Side-chain substitutions in a minibinder against quercetin 2,3-dioxygenase

The starting design was a 67-residue minibinder that laid two helices against the strands and loops of quercetin 2,3-dioxygenase. All structures and changes in binding described here were predicted by computation, and none was measured.

Target sequence: MNAVRMTIRRSESLGKAHSGGITLRCHFAFADWRDAAHVHEGSLRAVNLLTLPSGEHYQTGPESNVEILTWVERGSLTARIDDFSSENLKPGDLHLASTGQGCVSLDWSAEQDAADCLQFWLLPDQDNSEPSQEVRRAFPETQNGAFRILASGFPEDDPEEGETVADGSPIALQTRARLLRATLPTNEGAVYQTTPGRDLYLIVVSGHVTINNTVLLQGDAAAFENCESFTVIAQEKSVLLLTDIPAI

Starting binder sequence: MGLEKSIESYAELLEYYAERIDKILEKIAEEGEPDEESLEELERIIRYFVRDSKKLLKVLKRDREER

The two are predicted to dock like this:
Amino acid sequence: MNAVRMTIRRSESLGKAHSGGITLRCHFAFADWRDAAHVHEGSLRAVNLLTLPSGEHYQTGPESNVEILTWVERGSLTARIDDFSSENLKPGDLHLASTGQGCVSLDWSAEQDAADCLQFWLLPDQDNSEPSQEVRRAFPETQNGAFRILASGFPEDDPEEGETVADGSPIALQTRARLLRATLPTNEGAVYQTTPGRDLYLIVVSGHVTINNTVLLQGDAAAFENCESFTVIAQEKSVLLLTDIPAI
Amino acid sequence: MGLEKSIESYAELLEYYAERIDKILEKIAEEGEPDEESLEELERIIRYFVRDSKKLLKVLKRDREER
């Protein structure tokens, strides 16, 4: 039986990369930041924190064969992907750009209000699909202590007939992966359960939690290898993001 | 086994809630009466305990159905 391994990544050890007028905080080697100890895990190519001052933006492209999820923590963003309709994003909203055959121009802009967001770059299961985008709007927050799936490419997470993203269903990903969120009030915990053979990456967006008697604070992350289940307990109101990806 | 890991995870969580309840009750006993803050916290922790106990029970029932 394989032992469960948890590795902590502290906020101060995250990489920095620059793009125009903004700085990205990187969990894995990305752009002009390189570190052999922070090589990405499987299909999860990047986890980046973006802080955009008012009037600034993050631009990239051309990009192909990558799924880009953007989750808004604070402020608002406008996503402009090639000639698709622009999408205005508010806190808790999730945007997906599926680049497929290729997108030439991808832009996330902070307009009047500064914005903070997290971006996840994932490799798709199949190359050269038709490019697309989708938005899942935030639902009213309840402090219910559970991980909610925001996006998934696993068949068992497909919505019931007649349910849509507008009803709160996850965004469909073109890769076997999950992105989840939990909001935990003080002294509440949650158990996350998954299948064998998964790599998990937990990010403390805000707050203060404990896992296996180890404290994690805002910006800290935990990487789990060979983990089917874990318990997280909030010492203060906390917001968490979690990726769940098949291990290679 | 996936069941064993699930039981361990929920046991950890339920033990945490039980410890919180014990500390709240010790405080009430030392002070001789409950204050409003202690009652509100106790109510929340009891609610979490019941909810997560039910989640564990659901896991156990699902495992039995799959055997």

On the binder's first helix, Ser9, Tyr10 and Leu13 covered the target's Val191, while Tyr16 hydrogen-bonded to its Asn187 and Tyr17 to the backbone of its Gly189. From the second helix, Tyr48 and Arg51 converged on the target's Glu188. Each design was compared with the parent sequence, meaning the best one up to that point.

The first design, Tyr10Glu, underperformed the parent sequence by a wide margin in silico. The tyrosine had rested against the target's Val191 and hydrogen-bonded to its Gln193. With glutamate, the binder could not be placed reliably, perhaps because a charged carboxylate is a poor cover for valine.

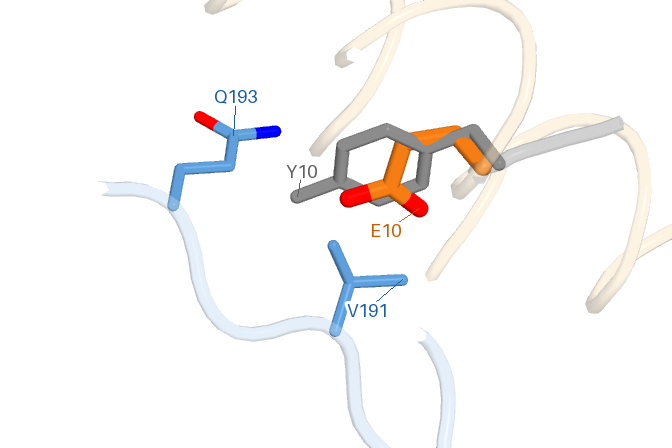
Tyr10Glu beside the target's Val191 and Gln193, with the old side chain gray, the new one orange and target residues blue. Throughout, dashed lines are the polar contacts of just the one model drawn; the description keeps to bonds found in a majority of the models.

Tyr48Ser performed about as well as the parent sequence. Serine gave up the ring's contact with the target's Glu188 but still hydrogen-bonded to it. The binder's Tyr17 also met that glutamate and its Arg44 formed a salt bridge there, which may have compensated. The substitution was not kept.

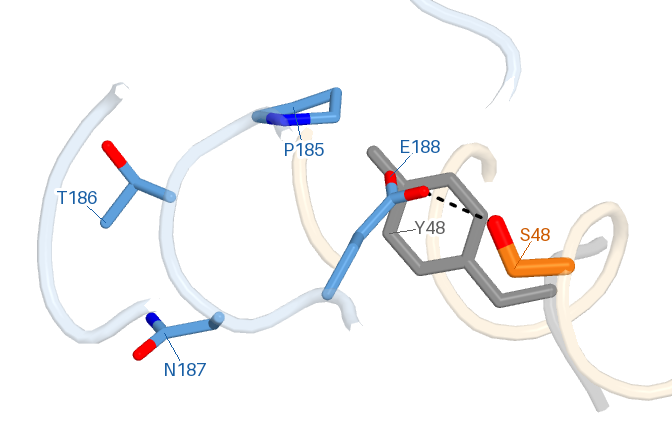
Tyr48Ser with target residues Pro185 through Glu188.

With Ser9Thr/Glu12Gln, the design underperformed in silico. Threonine preserved serine's hydrogen bonds to the target's Ser229 and Thr231, but glutamine only grazed Thr231, where glutamate had rested. The binder's Leu13 lost contact with target Ala190 and Val191, and its Tyr10 lost the bond to Gln193. Either substitution could have disturbed the helix's seating.

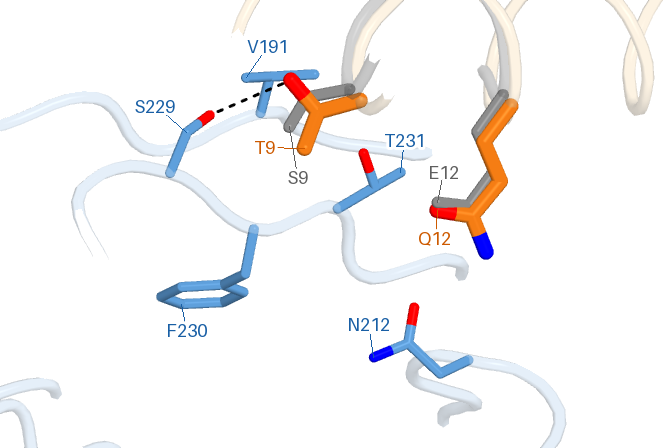
Ser9Thr/Glu12Gln near the target's Val191, Ser229 and Thr231.

Glu12Ala/Glu41Pro also underperformed. Alanine did not reach the target's Thr231, and proline lost the hydrogen bond to its Asn187. Proline can also strain a helix. A new bond from the binder's Arg44 to the backbone of target Thr186 was apparently not enough to compensate.

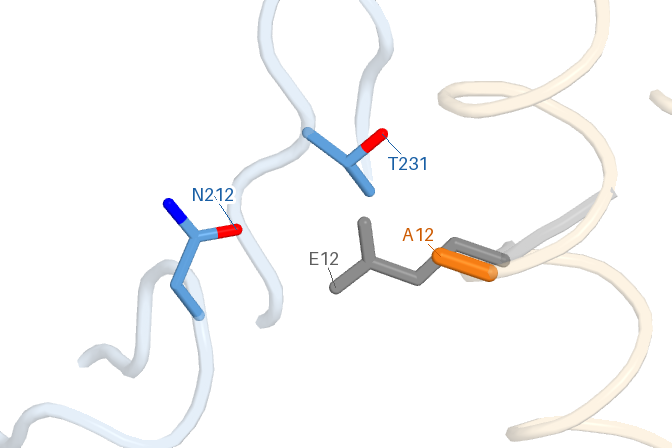
Glu12Ala beside the target's Asn212 and Thr231.

The computed result for Ser9Leu/Ile45Val fell below that of the parent sequence. Leucine reached the target's Gln193 and Phe230 but had no hydroxyl for Ser229, while valine, like isoleucine, only brushed Asn187. The binder's Tyr10 and Tyr48 both lost their hydrogen bonds, suggesting that the added nonpolar contact came at the expense of polar fit.

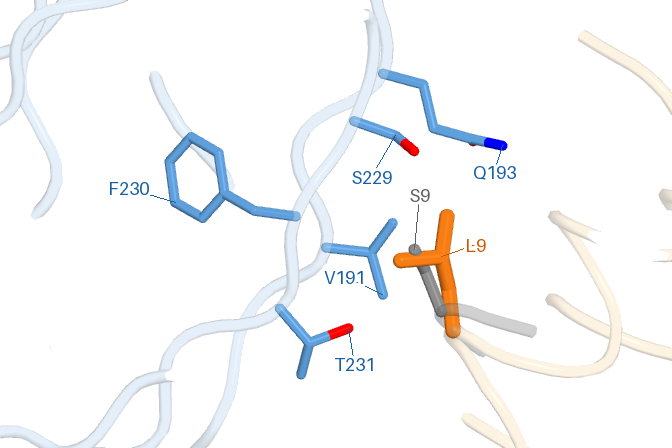
Ser9Leu among the target's Val191, Gln193, Ser229, Phe230 and Thr231.

Tyr17Phe/Ile45Leu underperformed severely in silico. Phenylalanine lay against the target's Glu188, without the hydroxyl that had bonded to the Gly189 backbone, and leucine stayed at the fringe of Asn187. The binder's Tyr10 and Tyr48 again lost their bonds, and its Asp52 came close to the like-charged Glu188. The missing hydroxyl was a plausible cause, though it was not tested alone.

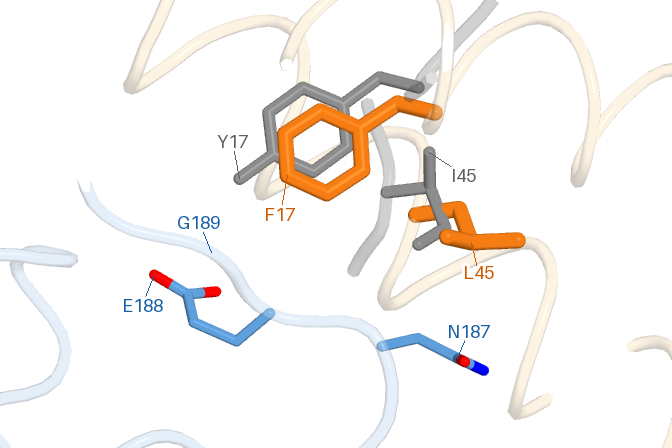
Tyr17Phe/Ile45Leu next to the target's Asn187, Glu188 and Gly189.

Next came Arg51Leu, which underperformed heavily. Arginine had spanned two parts of the target, bonding to the backbone of Asn144 and forming a salt bridge with Glu188. Leucine can do neither, and the prediction yielded no dependable arrangement of the complex.

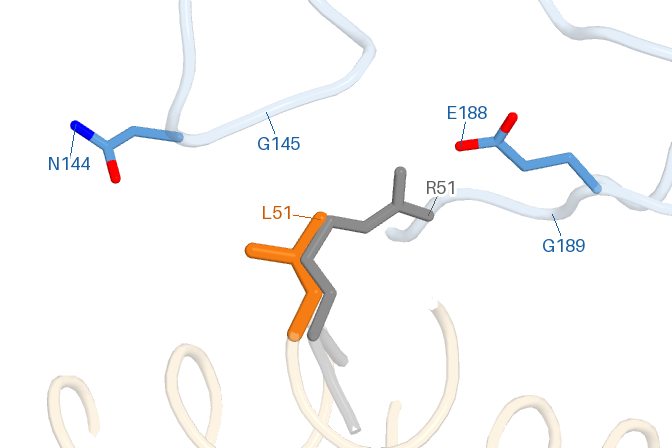
Arg51Leu facing the target's Asn144, Gly145, Glu188 and Gly189.

Reversing the charge with Arg51Glu gave a design that underperformed the parent sequence. Arginine's links gave way to a negative charge near the target's Glu188, and the binder's Tyr10 and Tyr48 lost their hydrogen bonds. Repulsion probably contributed, but the contacts did not explain why leucine had fared worse still.

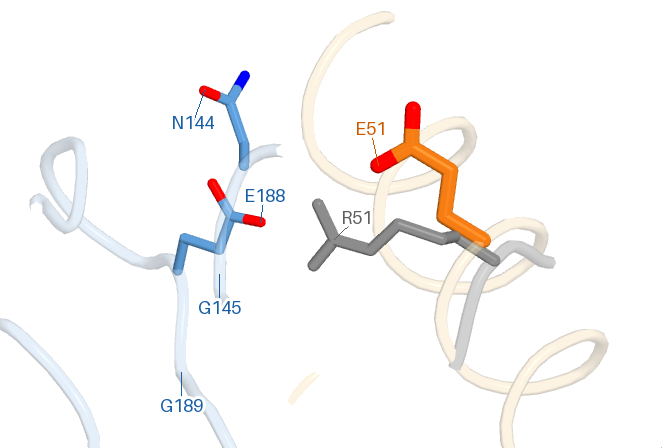
Arg51Glu with the target's Asn144, Gly145, Glu188 and Gly189.

Gly2Ser/Asp63Glu left in silico performance essentially unchanged. In the loop at the binder's start, position 2 went from skimming the target's Glu228 to making a backbone hydrogen bond with it, while position 63 stayed out of the interface. The bond from binder Tyr10 to target Gln193 disappeared without a net cost. The starting design remained the parent sequence.

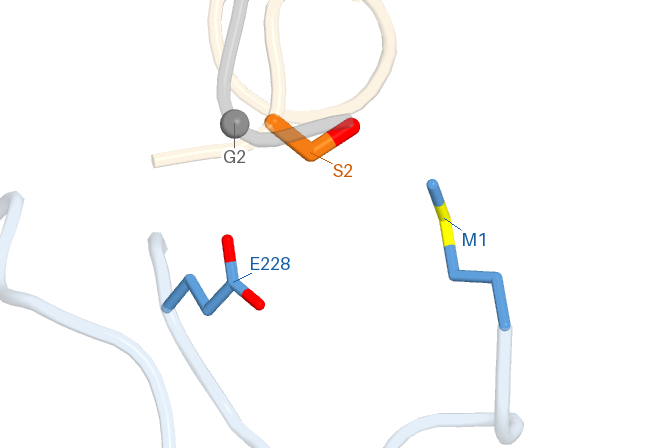
Gly2Ser near the target's Met1 and Glu228.

Asp52His outperformed the parent sequence in silico. Aspartate had scarcely reached the target's Gly189, whereas histidine bonded to its backbone and settled against Gly145. Glycines leave the backbone accessible to such a ring, and removing an acid near Glu188 may also have helped. The binder's Tyr17, Ile45 and Tyr48 gained contact with target Asn187, although Glu41 lost its bond there and Leu13 drew away from Ala190 and Val191. This design became the parent sequence.

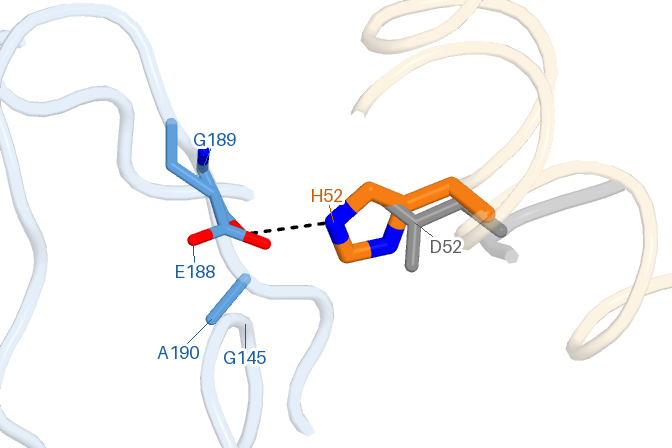
Asp52His among the target's Gly145, Glu188, Gly189 and Ala190.

Arg51Thr/His52Tyr roughly matched the new parent sequence. Threonine surrendered arginine's contacts with the target's Asn144 and Glu188, and tyrosine exchanged histidine's contacts for a place against Ala190 and Val191. The first helix gained contacts around target Ser229 and Phe230 but lost its bonds to Asn187. Arginine was thus dispensable in this combination, possibly because the new packing offset its loss. Neither substitution was retained.

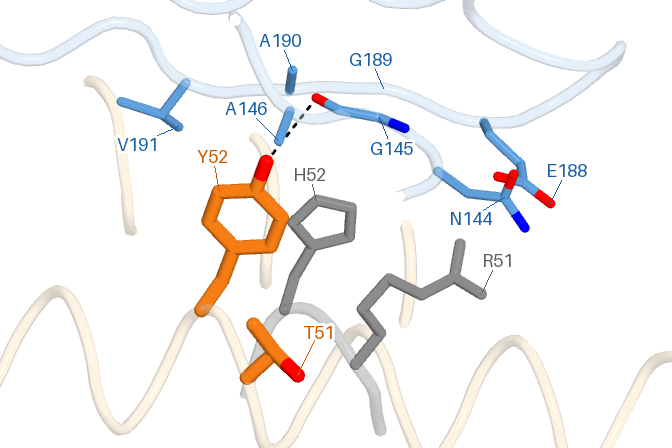
Arg51Thr/His52Tyr with target residues Asn144 through Ala146 and Glu188 through Val191.

For Tyr16Phe, the prediction was a large underperformance. The ring still met the target's Ile233, but without a hydroxyl it could only lean on Asn187. The binder's Tyr17, Ile45 and Tyr48 also lost their contacts with that asparagine, suggesting that a polar group at position 16 helped organize the whole patch.

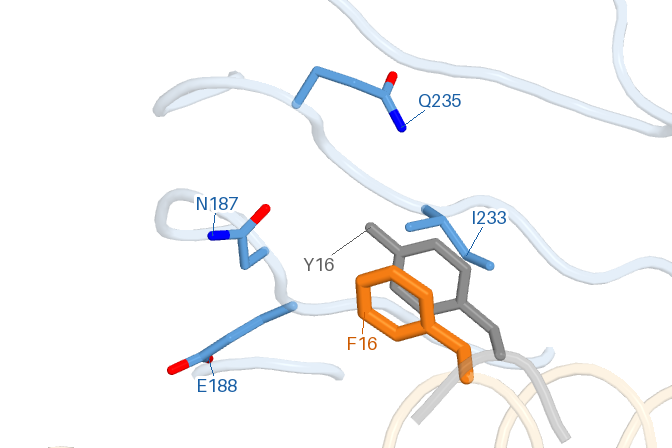
Tyr16Phe beside the target's Asn187, Glu188, Ile233 and Gln235.

Glu12Thr/Ile45Arg fell far short of the parent sequence in silico. Threonine maintained the contact with the target's Thr231, while arginine traded isoleucine's packing against Asn187 for a salt bridge to Glu188. The binder's Arg51 lost its own bridge to that glutamate, and Tyr17 and Tyr48 let go of Asn187. The new charge pair seemed to displace existing interactions.

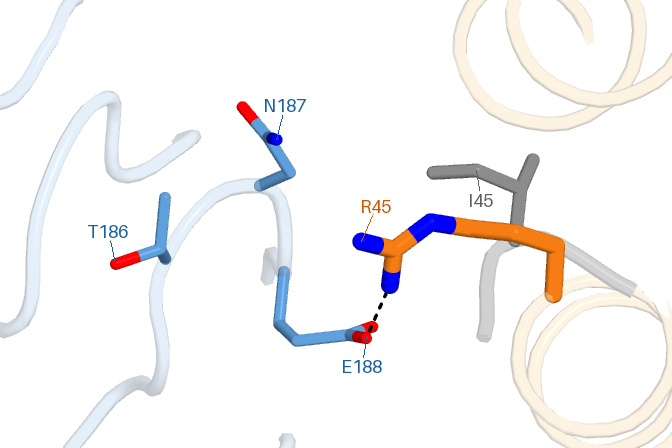
Ile45Arg next to the target's Thr186, Asn187 and Glu188.

The design carrying Ser9Phe/Lys55Glu greatly underperformed. Serine had fitted among the target's Val191, Ser229 and Thr231, and lysine had bonded to the backbone of its Gly145. No trustworthy binding geometry emerged for the variant. Crowding by the ring, loss of lysine's hydrogen-bond donor, or both could have been responsible.

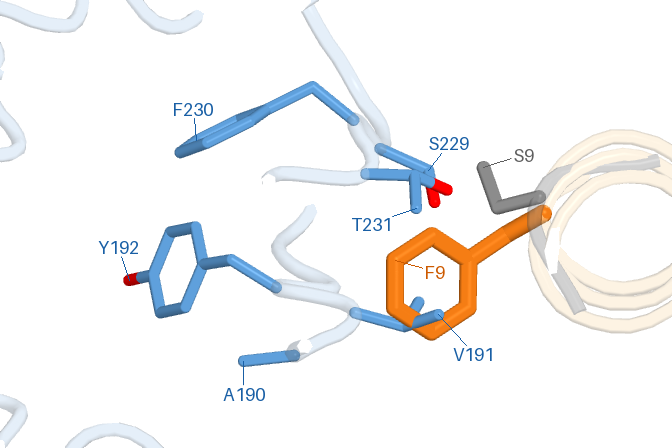
Ser9Phe, laid onto the earlier design's pose, near the target's Val191, Ser229, Phe230 and Thr231.

Tyr16His/Arg20Lys outperformed the parent sequence in silico and was carried forward. Histidine kept the ring contact with the target's Ile233 and bonded to the backbone of Asn187. Lysine also hydrogen-bonded to Asn187, which arginine had only grazed. The binder's Tyr17 gave up its bond there, and Lys55 its bond to Gly145, but Leu13 regained target Ala190 and Tyr48 reached Pro185. Unlike phenylalanine, histidine offered both a ring and a polar group, though the gain could not be assigned to either substitution alone.

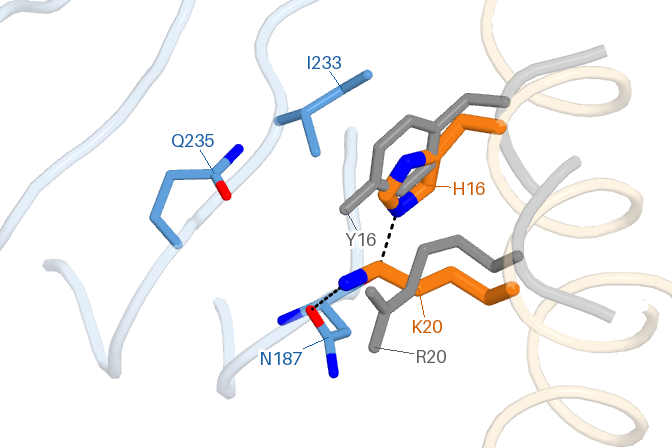
Tyr16His/Arg20Lys with the target's Asn187, Ile233 and Gln235.

That design was the best overall. It combined Tyr16His/Arg20Lys/Asp52His, had a confidently modelled interface, and far outperformed the starting design in silico.

Final binder sequence: MGLEKSIESYAELLEHYAEKIDKILEKIAEEGEPDEESLEELERIIRYFVRHSKKLLKVLKRDREER

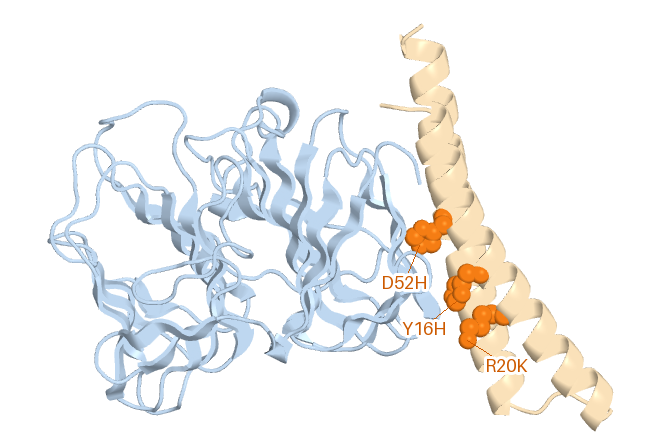
The whole final complex, with the target pale blue, the binder pale orange and the side chains that differ from the start as orange spheres.

Along the target's strands, the predictions favored a small polar serine at binder position 9 for Ser229 and Thr231, a tyrosine ring at 10 over Val191, and the retained Leu13 against Ala190 and Ile233. Around the target's Asn187 to Gly189, they favored rings that can hydrogen-bond: tyrosine or histidine at 16, with histidine accompanied by Lys20, tyrosine at 17 and histidine at 52. Binder Arg51 and Lys55 held the target's loop around Asn144, with Arg51 also pairing with Glu188, while position 48 tolerated serine.

The predictions argued against an acid at binder position 10 or 51, leucine at 51, and a purely nonpolar ring at 16. More tentatively, since these changes came in pairs, they disfavored extra bulk at 9, losing the hydroxyl at 17, and replacing Glu12 or Ile45, especially with an arginine at 45 that competes for the target's Glu188.